# Recognizing a Helical Surface: An Antibody Fv against an ABM Domain-Containing Protein

The target is an ABM domain-containing protein from Bacteroidota; the sequence shown may be one domain of it.

Target sequence: MEKKVDTRGTVMAMATYKAKPGNEAALMQLVEKHLPALRELGLATDKTNYVAQAKDGTIIEVFEWTSTSAISAAHQHPAISAIWEKMILIGEFPPISTLAETQRPFPGFAMIG

Starting antibody Fv, the first incumbent (VH and VL, each numbered sequentially along its chain): VH: DVQLKQSGPGLVQPSQSLSITCTVSGFELEYYNMHWVRQSPGKGLEWLGVIWFDGDTPYNAAFISRLTISKDNSKSQVFFKMNSLQANDTGIYYCGRADFILRSSYWGQGTSVTVSS VL: DIQMTQTTSSLSASLGDRVTISCRASQDISNKLNWYQQKPDGTVKLLIYYADNLASGVPSRFSGSGSGTDYSLTISNLEQEDIATYFCQQSYSLPLTFGGGTKLEIK

This is the structural model for those sequences.
């Protein structure tokens, strides 16, 4: 028996970006380009997004994919892949669970965007 | 079809400059990152630098003082210039498009460069 | 800089054989390990990216494995066209670095 949950079909994303040393500004510039690029392609909704920073400098970006298939489409789009290829070389994507704030209930992060 | 075609001189005198143009077709250069790599008998394959889609150009530290990478998106061309060549700069120089997320990579045909002693 | 080591510089095998080529990184590279094939005429082709993903258009007889610092390329059912030199390359951090290559010859 398959369990199903009725949802509105969009997907909340919680992306984390941590710069390798010396690349903090370059990574922030890429994060600032990321969601607008997805929205221009119709892959992310124009609803709410949040950009925040953990104490260790990790950037947290919360946004909404238009569907699960939009995630797959992003992986096949050259404009998105160019951004991600650079991010991979200048930064890291730590699991959000590794952030110190998440070791207590009700984690909070400073807003930056 | 994706193609990367390289031009430039094959014989260079010591202390002169090397210029290679990588002309691309089958894709819009502004959406891709372009790498330069050389292959030499003494040092094997060496990454020289990249020009990112947005124009930023990190270089290998060993070459940063004498290497310039630039591009013209409207002409579909990437330009490689390296100054002050010496005999140990002899090798084959490649431009390349790496798209690991897109599951592909394309290399130019290579430019054989000989620095006469 | 991350050093990439391919201890086997050349390898001979028969048609139909299974061969494995090894590559070691000087530090953990989080599976950001790519394999390239260079034919005798100098043309270079991506075979495997990010340790175990097959690149577009590459026959399934090629496969990659490994994690951390130790990676391998396996070629099953060796064919004449597989005569080439095989390079590993890390894409974890700049500068990108390559192994010294493993030249494969068919007996």
């Amino acid at each position: 028996m398959e369990k199903k949950v009725d949802t509105r079909g969009t997907v909340m994303a919680m992306a984390t970006y941590k710069a390798k040393p010396g690349n903090e500004a370059a990574l922030m510039q890429l994060v600032e380009k990321h969601l607008p690029a997805l929205r221009e392609l119709g892959l992310a909704t124009d609803k709410t997004n949040y950009v925040a920073q953990a104490k260790d400098g990790t950037i947290i970006e919360v946004f909404e994919w238009t569907s699960t298939s939009a995630i797959s489409a992003a992986h096949q789009h050259p404009a998105i892949s160019a951004i991600w290829e650079k991010m991979i070389l200048i930064g890291e994507f730590p699991p959000i669970s590794t952030l110190a704030e998440t070791q207590r209930p009700f984690p909070g992060f400073a807003m930056i965007g | 079809d994706v193609q990367l075609k390289q031009s430039g001189p094959g014989l260079v005198q010591p202390s002169q400059s090397l210029s290679i143009t990588c002309t691309v077709s089958g894709f819009e250069l502004e959406y891709y990152n372009m790498h330069w790599v050389r292959q030499s008998p003494g040092k094997g394959l060496e990454w020289l630098g990249v020009i990112w889609f947005d124009g930023d150009t990190p270089y290998n530290a060993a070459f940063i003082s004498r290497l310039t990478i630039s591009k013209d998106n409207s002409k579909s061309q990437v330009f490689f210039k390296m100054n002050s060549l010496q005999a140990n700069d002899t090798g084959i120089y490649y431009c390349g498009r790496a798209d690991f997320i897109l599951r592909s990579s394309y290399w130019g045909q290579g430019t054989s460069v000989t620095v006469s002693s | 800089d991350i050093q990439m080591t391919q201890t086997t510089s050349s390898l001979s095998a028969s048609l139909g054989d299974r061969v494995t080529i090894s590559c070691r990184a000087s530090q953990d590279i989080s599976n950001k390990l790519n394999w390239y094939q260079q034919k005798p005429d100098g043309t270079v082709k991506l075979l495997i990216y990010y340790a175990d993903n097959l690149a577009s258009g590459v026959p399934s007889r090629f496969s990659g494995s490994g994690s951390g610092t130790d990676y391998s390329l396996t070629i099953s059912n060796l064919e004449q066209e597989d005569i080439a030199t095989y390079f590993c390359q890390q894409s974890y951090s700049l500068p990108l670095t390559f192994g010294g290559g493993t030249k494969l010859e068919i007996k």

Every structure and every effect on binding described here was computed by a structure prediction model; no binding was ever measured.

## 1. VH W52N/I101V and VL L94M

In the VH W52N/I101V, VL L94M variant, the bond with the target is predicted to be far weaker than in the incumbent, which stays in place. In the incumbent, VH Trp52 (CDR-H2) packs on target Lys86 and Leu89, and VL Leu94 (CDR-L3) also covers Leu89. VH Ile101 (CDR-H3) packs among His75, Ser81, Trp84 and Glu85, and its backbone hydrogen-bonds to Glu85. The model finds no dependable placement for the variant. Replacing a large aromatic with small, polar Asn probably costs nonpolar contact, but the three substitutions are not separated.

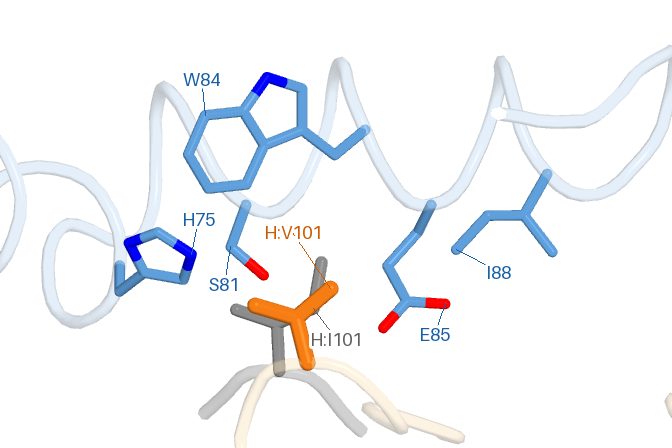
VH I101V, old side chain gray and new one orange, with target residues His75, Ser81, Trp84, Glu85 and Ile88 in blue. Each close-up shows one of several predicted models, with close polar atoms joined by dashes; the text counts only contacts that most of the models share.

## 2. VH D54Y/D99N and VL Y92E

Entry for VH D54Y/D99N with VL Y92E; relative to the incumbent, predicted binding deteriorates severely, and the incumbent is kept. VH Asp54 (CDR-H2) forms salt bridges with target Lys33 and Lys86. VH Asp99 (CDR-H3) only grazes Glu85. VL Tyr92 (CDR-L3) hydrogen-bonds to target Glu92 and, through its backbone, to Lys20. None of these contacts can be traced in the variant, whose position on the target is uncertain. A likely contributor is the loss of negative charge opposite two lysines, since Tyr54 cannot form those salt bridges.

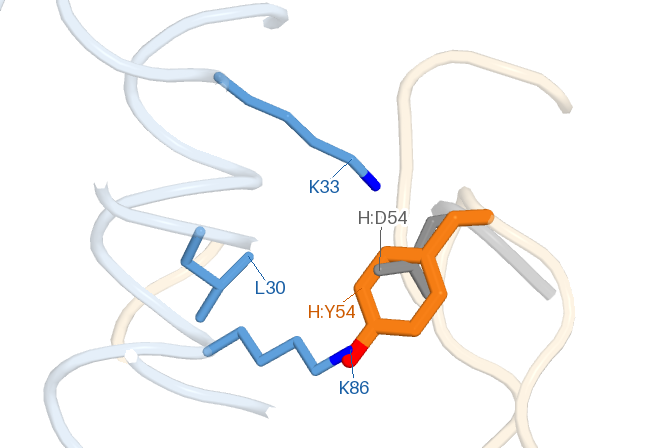
VH D54Y, with the variant laid onto the earlier design's pose, beside target residues Leu30, Lys33 and Lys86.

## 3. VH Y32F/D99Y

VH Y32F/D99Y is worth a look, because it is predicted to impair binding to the target greatly; the incumbent remains. Phe32 (CDR-H1) packs on target Pro78 just as Tyr32 did, and Tyr99 (CDR-H3) makes as little of Glu85 as Asp99 did. The differences lie around them. The backbone hydrogen bonds from VH Phe100 and Ile101 to Glu85 disappear, as does the packing of Leu102 on Gln76, while Asn33 gains a hydrogen bond to Glu85 and packs on it. The bulk of Tyr99 may disturb CDR-H3, although the pairing leaves this unproven.

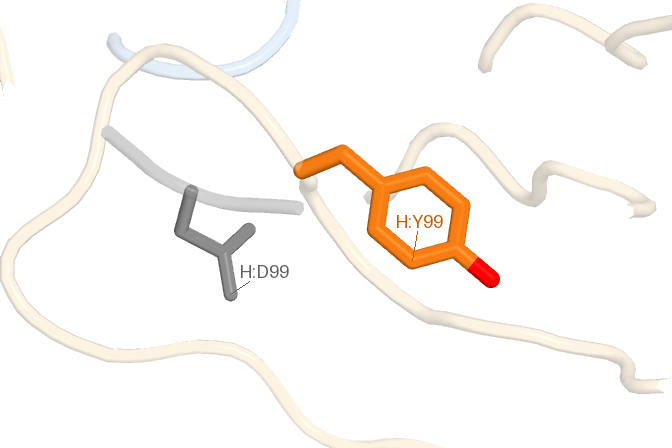
VH D99Y, with the old binder laid onto the new pose; no target residue lies close enough to be drawn.

## 4. VH F100K and VL K32V

VH F100K with VL K32V leaves the predicted hold of the binder on the target, versus the incumbent, far looser, so the incumbent is retained. VH Phe100 (CDR-H3) packs on target Glu85 and hydrogen-bonds to it through its backbone. VL Lys32 (CDR-L1) packs on Ile88. The variant has no reliably modelled arrangement, so its new contacts are unknown. Lys100 offers a charge opposite to that of Glu85, yet this does not rescue the pair; losing the aromatic ring may matter more. Val32 would seem compatible with nonpolar Ile88, and its share of the effect cannot be told.

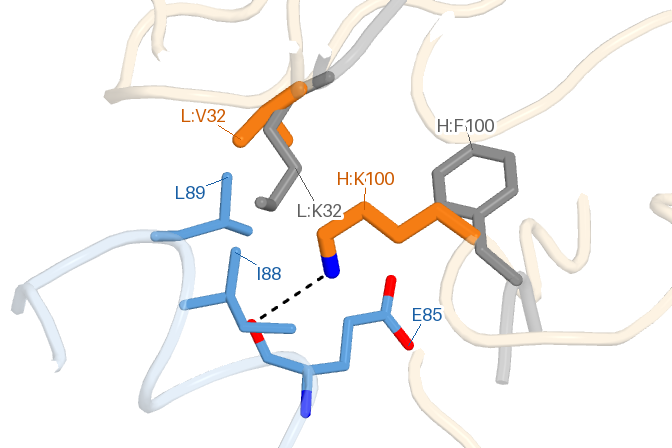
VH F100K and VL K32V near target residues Glu85, Ile88 and Leu89.

## 5. VH Y31N/N33H and VL Y92K

Here's the takeaway for VH Y31N/N33H with VL Y92K: predicted binding deteriorates by a wide margin, and the incumbent holds its place. In CDR-H1, VH Tyr31 packs on target Pro78 and Ala79, and the side chain of Asn33 hydrogen-bonds to the backbone of Ala82. In CDR-L3, VL Tyr92 bridges Lys20 and Glu92 of the target. The model cannot settle where the variant sits. One plausible liability is Lys92, which brings a positive charge towards target Lys20, but nothing here isolates it from the two heavy-chain substitutions.

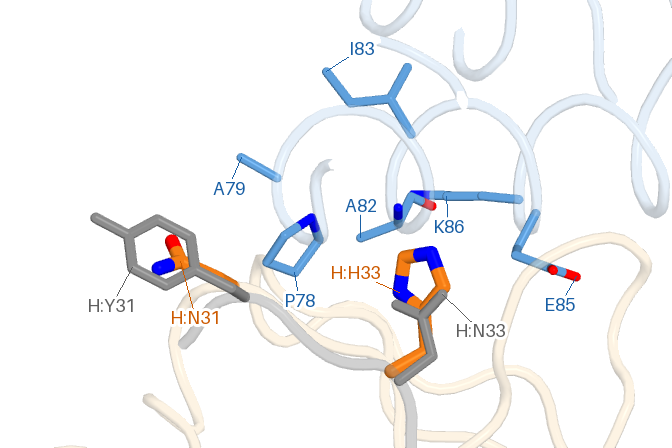
VH Y31N/N33H, with the variant laid onto the earlier design's pose, beside target residues Pro78, Ala79, Ala82, Ile83, Glu85 and Lys86.

## 6. VH D99E and VL Y92R

Affinity for the target after VH D99E with VL Y92R: reduced, according to the prediction, and the incumbent is not replaced. VL Arg92 (CDR-L3) keeps the backbone hydrogen bond to target Lys20 and exchanges the side-chain hydrogen bond to Glu92 for a salt bridge. It also sets its positive charge close to Lys20, and that repulsion may offset the gain. VH Glu99 (CDR-H3) touches Glu85 as lightly as Asp99 did. Nearby, Ile101 trades its packing on His75 for packing on Ile88.

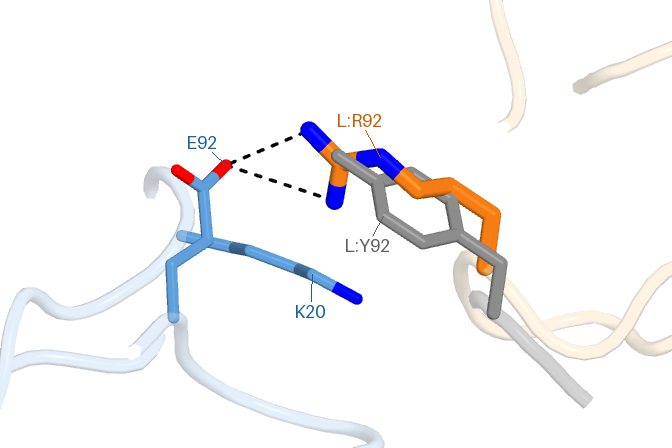
VL Y92R with target residues Lys20 and Glu92.

## 7. VH N33D and VL S93P

In the VH N33D, VL S93P variant, the bond with the target is expected to be far weaker than in the incumbent, which carries on. VH Asn33 (CDR-H1) uses its side chain to hydrogen-bond to the backbone of target Ala82. VL Ser93 (CDR-L3) lies at the margin, just brushing Lys20 and Leu89. The variant's pose is too uncertain to show what replaces these contacts. Asp33 is close in size to Asn but negatively charged, and may be repelled by nearby Glu85. Pro93 could contribute as well.

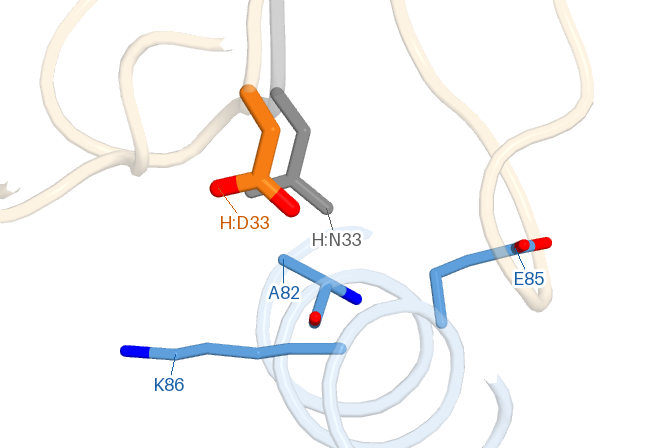
VH N33D, with the variant laid onto the earlier design's pose, beside target residues Ala82, Glu85 and Lys86.

## 8. VH D54S and VL S91A

Entry for VH D54S with VL S91A; relative to the incumbent, predicted binding deteriorates heavily, and the incumbent stands. VH Asp54 (CDR-H2) pairs with two target lysines, Lys33 and Lys86. Ser54 is polar but uncharged, so it cannot maintain those salt bridges, which probably explains much of the loss. VL Ser91 (CDR-L3) has only marginal contact with Ile88 and Leu89, so Ala91 looks like the milder substitution. The variant lacks a trustworthy pose, however, and the two effects remain entangled.

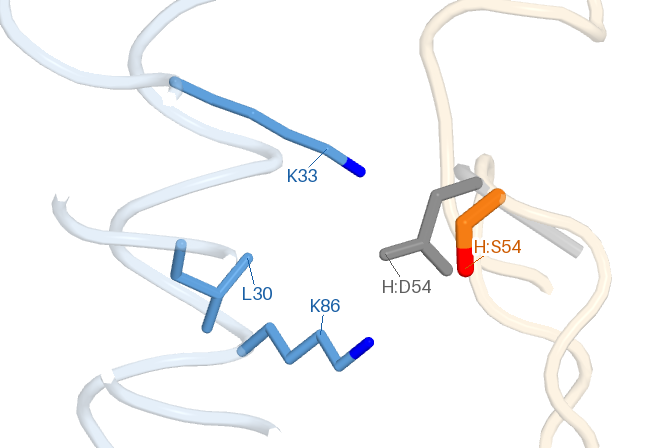
VH D54S, with the variant laid onto the earlier design's pose, beside target residues Leu30, Lys33 and Lys86.

## 9. VL Y92K/L94I

VL Y92K/L94I is worth a look, because it is predicted to impair binding to the target; the incumbent is left as it was. Both residues sit in CDR-L3. Lys92 retains the backbone hydrogen bond to target Lys20 but loses the side-chain hydrogen bond to Glu92, a likely part of the cost. Ile94 still packs on Leu89, as the similarly nonpolar Leu94 did. Across the interface, VH Tyr31 lets go of Pro78.

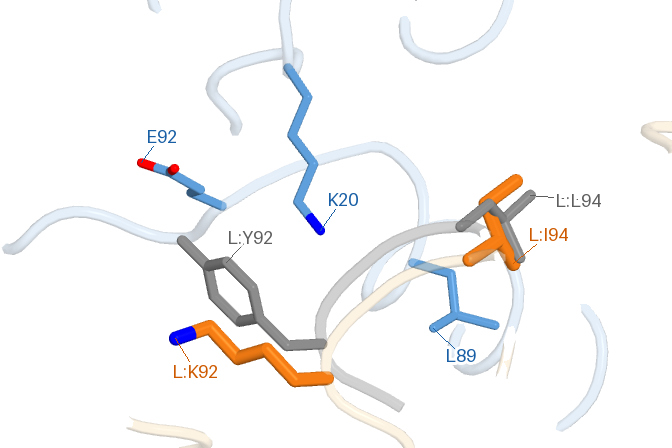
VL Y92K/L94I with target residues Lys20, Leu89 and Glu92.

## 10. VH Y31N/D99N

VH Y31N/D99N leaves the predicted hold of the binder on the target, versus the incumbent, tighter, and this variant becomes the new incumbent. In CDR-H1, the smaller Asn31 still packs on target Pro78 and Ala79. In CDR-H3, Asn99 hydrogen-bonds to Ser81 and packs on Glu85, which Asp99 only grazed. Removing a negative charge that faced Glu85 may ease this approach. VH Leu102 gives up its packing on Ser81. The contacts point towards position 99, but the two substitutions were not tested apart.

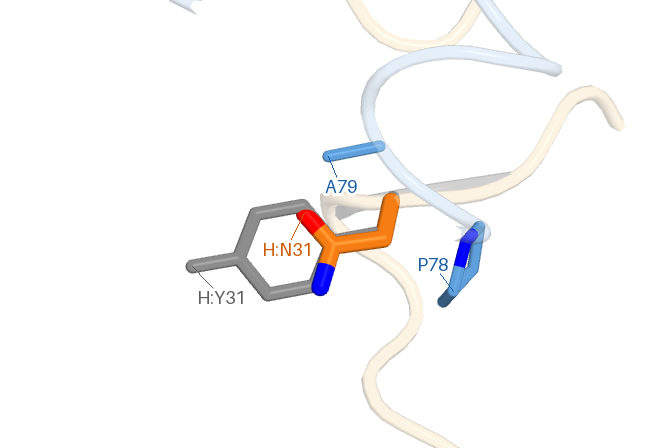
VH Y31N with target residues Pro78 and Ala79.

## 11. VH Y32W and VL S91D

Here's the takeaway for VH Y32W with VL S91D: predicted binding deteriorates, and the incumbent from the previous entry stays. VH Trp32 (CDR-H1) packs on target Pro78, as Tyr32 does, and VL Asp91 (CDR-L3) meets Leu89 as faintly as Ser91. The change shows in CDR-H3, where Asn99 no longer packs on Glu85 and Ile101 loses both its packing on His75 and its backbone hydrogen bond to Glu85. A hydrogen bond from VH Asn33 to Glu85 and packing of Leu102 on Ser81 appear in return. The larger Trp ring may shift the neighbouring loops.

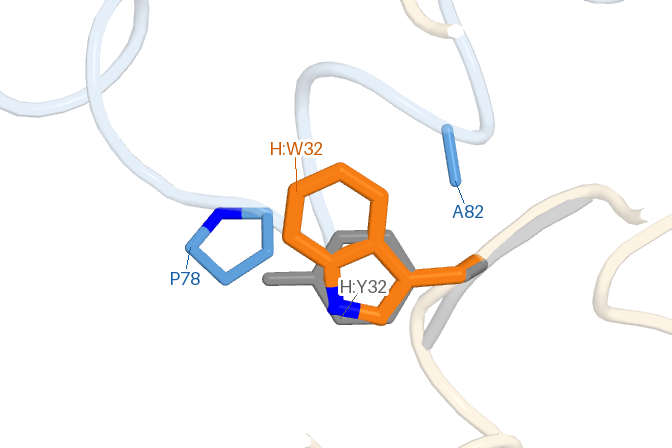
VH Y32W with target residues Pro78 and Ala82.

## 12. VH N31V and VL L96M

Affinity for the target after VH N31V with VL L96M: reduced, by the model's estimate, so the incumbent is unchanged. VH Val31 (CDR-H1) keeps its packing on target Ala79 but loses Pro78, and Phe53 in CDR-H2 comes away from Lys86. VL Met96 (CDR-L3) does pack on Leu89, where Leu96 had only slight contact. That added nonpolar contact apparently does not repay the losses on the heavy-chain side.

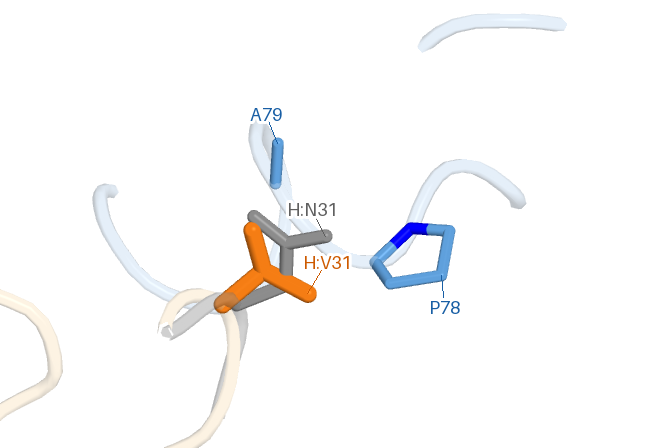
VH N31V with target residues Pro78 and Ala79.

## 13. VH E30R/F100Y and VL S93N

In the VH E30R/F100Y, VL S93N variant, the bond with the target is predicted to be stronger than in the incumbent, whose place it takes. VL Asn93 (CDR-L3) hydrogen-bonds to target Lys20, which Ser93 merely brushed. VH Tyr100 (CDR-H3) preserves the backbone hydrogen bond to Glu85 and remains aromatic. VH Arg30 (CDR-H1), like Glu30 before it, has no lasting contact with the target. The new polar contact with Lys20 is the clearest candidate for the gain, though the other two substitutions may share in it.

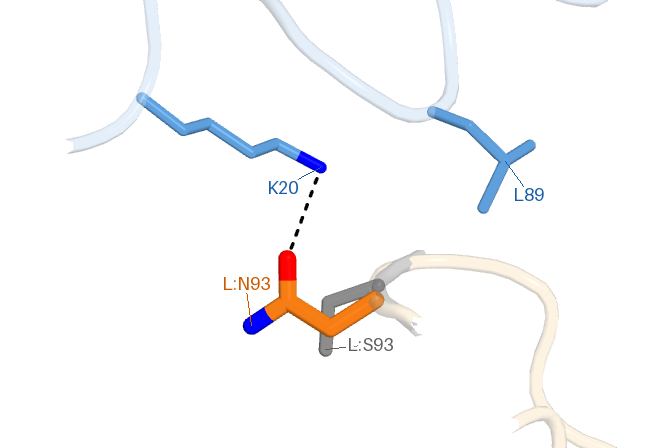
VL S93N with target residues Lys20 and Leu89.

## 14. VH N31G/D56N

Entry for VH N31G/D56N; relative to the incumbent, predicted binding deteriorates drastically, and the incumbent is preserved. VH Asn31 (CDR-H1) packs on target Pro78 and Ala79, whereas Gly31 has no side chain to do so. VH Asp56 (CDR-H2) forms a salt bridge with Lys86, which neutral Asn56 cannot. Either loss could weaken the interface, and lost charge pairing is a reasonable suspect. With no settled pose for the variant, their shares stay unknown.

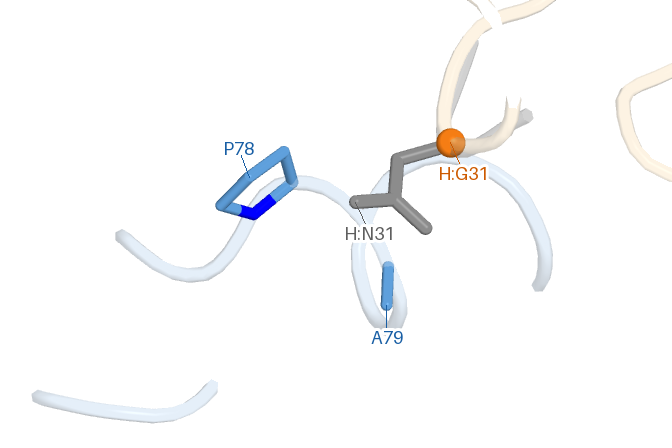
VH N31G with target residues Pro78 and Ala79.

## 15. VH D56E/Y100R and VL L96V

VH D56E/Y100R with VL L96V is worth a look, because it is predicted to impair binding to the target very strongly; the incumbent is kept. VH Glu56 (CDR-H2) retains the negative charge that Asp56 directs at target Lys86, so charge alone gives no reason for failure there. VH Arg100 (CDR-H3) replaces an aromatic whose backbone hydrogen-bonds to Glu85, and losing that ring may be harmful even with an opposite charge nearby. VL Val96 (CDR-L3) shortens a side chain with little contact to Leu89. The model offers no firm pose to decide among them.

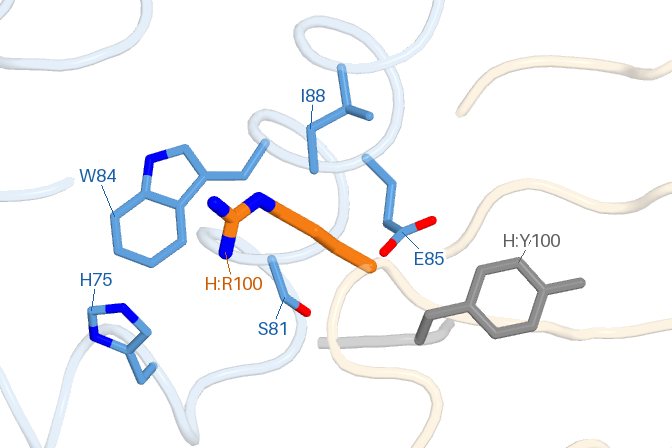
VH Y100R, with the variant laid onto the earlier design's pose, beside target residues His75, Ser81, Trp84, Glu85 and Ile88.

## 16. VH Y32I and VL L96N

VH Y32I with VL L96N leaves the predicted hold of the binder on the target, versus the incumbent, about as it was, so the incumbent is not replaced. VH Ile32 (CDR-H1) loses the contact that Tyr32 makes with target Pro78, and Leu102 in CDR-H3 withdraws from the same residue. VH Phe27, however, now packs there, and this nonpolar replacement may balance the account. VL Asn96 (CDR-L3) has the same slight contact with Leu89 as Leu96.

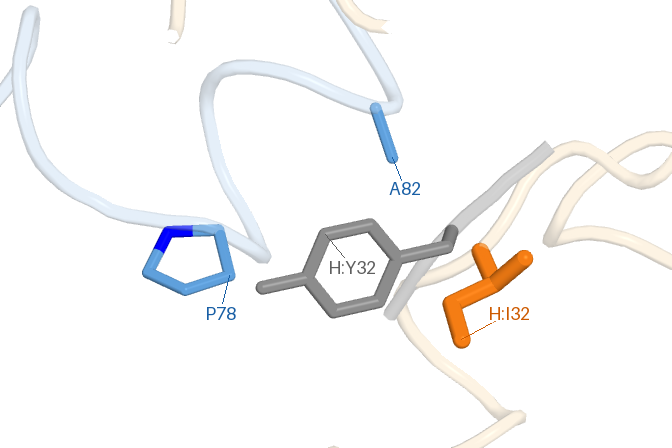
VH Y32I with target residues Pro78 and Ala82.

## 17. VH N33H/A98P

Here's the takeaway for VH N33H/A98P: predicted binding improves, and the variant becomes the incumbent. His33 (CDR-H1) keeps the side-chain hydrogen bond to the backbone of target Ala82 and also packs on that residue. Its larger, aromatic side chain plausibly supplies the extra contact. Pro98 (CDR-H3) has no steady contact with the target, as was true of Ala98, so any contribution from it would be indirect. VH Phe53 loses its packing on Lys86 and Leu102 its packing on Pro78, without cancelling the predicted gain.

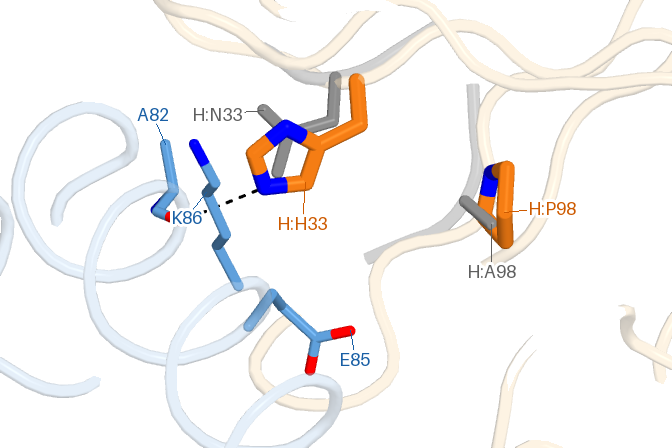
VH N33H/A98P with target residues Ala82, Glu85 and Lys86.

## The final design

This last variant is the overall best, with predicted binding far stronger than that of the starting design. It carries VH E30R/Y31N/N33H/A98P/D99N/F100Y and VL S93N.

Final sequence: VH: DVQLKQSGPGLVQPSQSLSITCTVSGFELRNYHMHWVRQSPGKGLEWLGVIWFDGDTPYNAAFISRLTISKDNSKSQVFFKMNSLQANDTGIYYCGRPNYILRSSYWGQGTSVTVSS VL: DIQMTQTTSSLSASLGDRVTISCRASQDISNKLNWYQQKPDGTVKLLIYYADNLASGVPSRFSGSGSGTDYSLTISNLEQEDIATYFCQQSYNLPLTFGGGTKLEIK

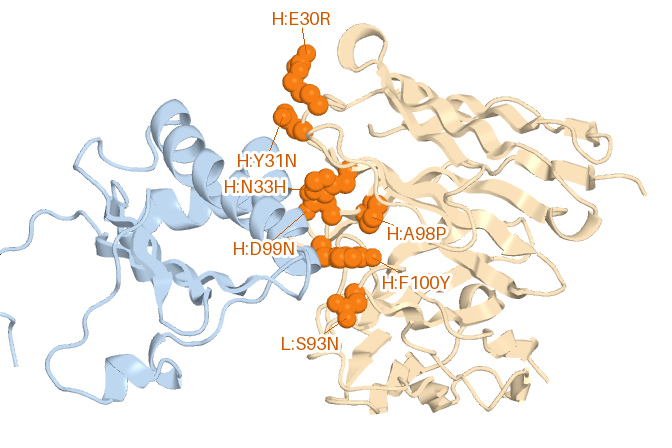
The whole final complex, target pale blue and binder pale orange, with the side chains that differ from the start as orange spheres.

## What this target wants from a binder

The predictions favor negative charge in CDR-H2 facing the target's lysines. VH Asp54 meets Lys33 and Lys86, and Asp56 meets Lys86. Both tested replacements of Asp54, Tyr and Ser, accompany large predicted losses, as do both replacements of Asp56, Asn and Glu. Even the charge-preserving Glu is therefore no safe exchange, although every one of these variants carried other substitutions.

Around target Glu85, they favor a neutral CDR-H3 of suitable size. Asn99 appears in a favorable variant, while Glu99 and Tyr99 appear in unfavorable ones. At position 100, aromatic Phe and Tyr fit better than Lys or Arg, despite the attraction one might expect between a positive side chain and Glu85. Ile101 adds nonpolar packing and a backbone hydrogen bond.

In CDR-H1, position 33 suits a side chain that hydrogen-bonds to the backbone of Ala82; His also packs there, whereas Asp is best avoided. Asn31 serves well against Pro78 and Ala79, with Val and Gly less promising. Position 32 is more forgiving, since Ile left predicted binding about level.

In CDR-L3, Tyr92 is worth keeping between target Lys20 and Glu92: variants with Glu, Lys or Arg there all fared worse. Asn93 can add a hydrogen bond to Lys20. Nonpolar contact with Leu89, from VH Trp52 and VL Leu94, completes the surface. The roles of Arg30 and Pro98, which make no steady contact, remain open.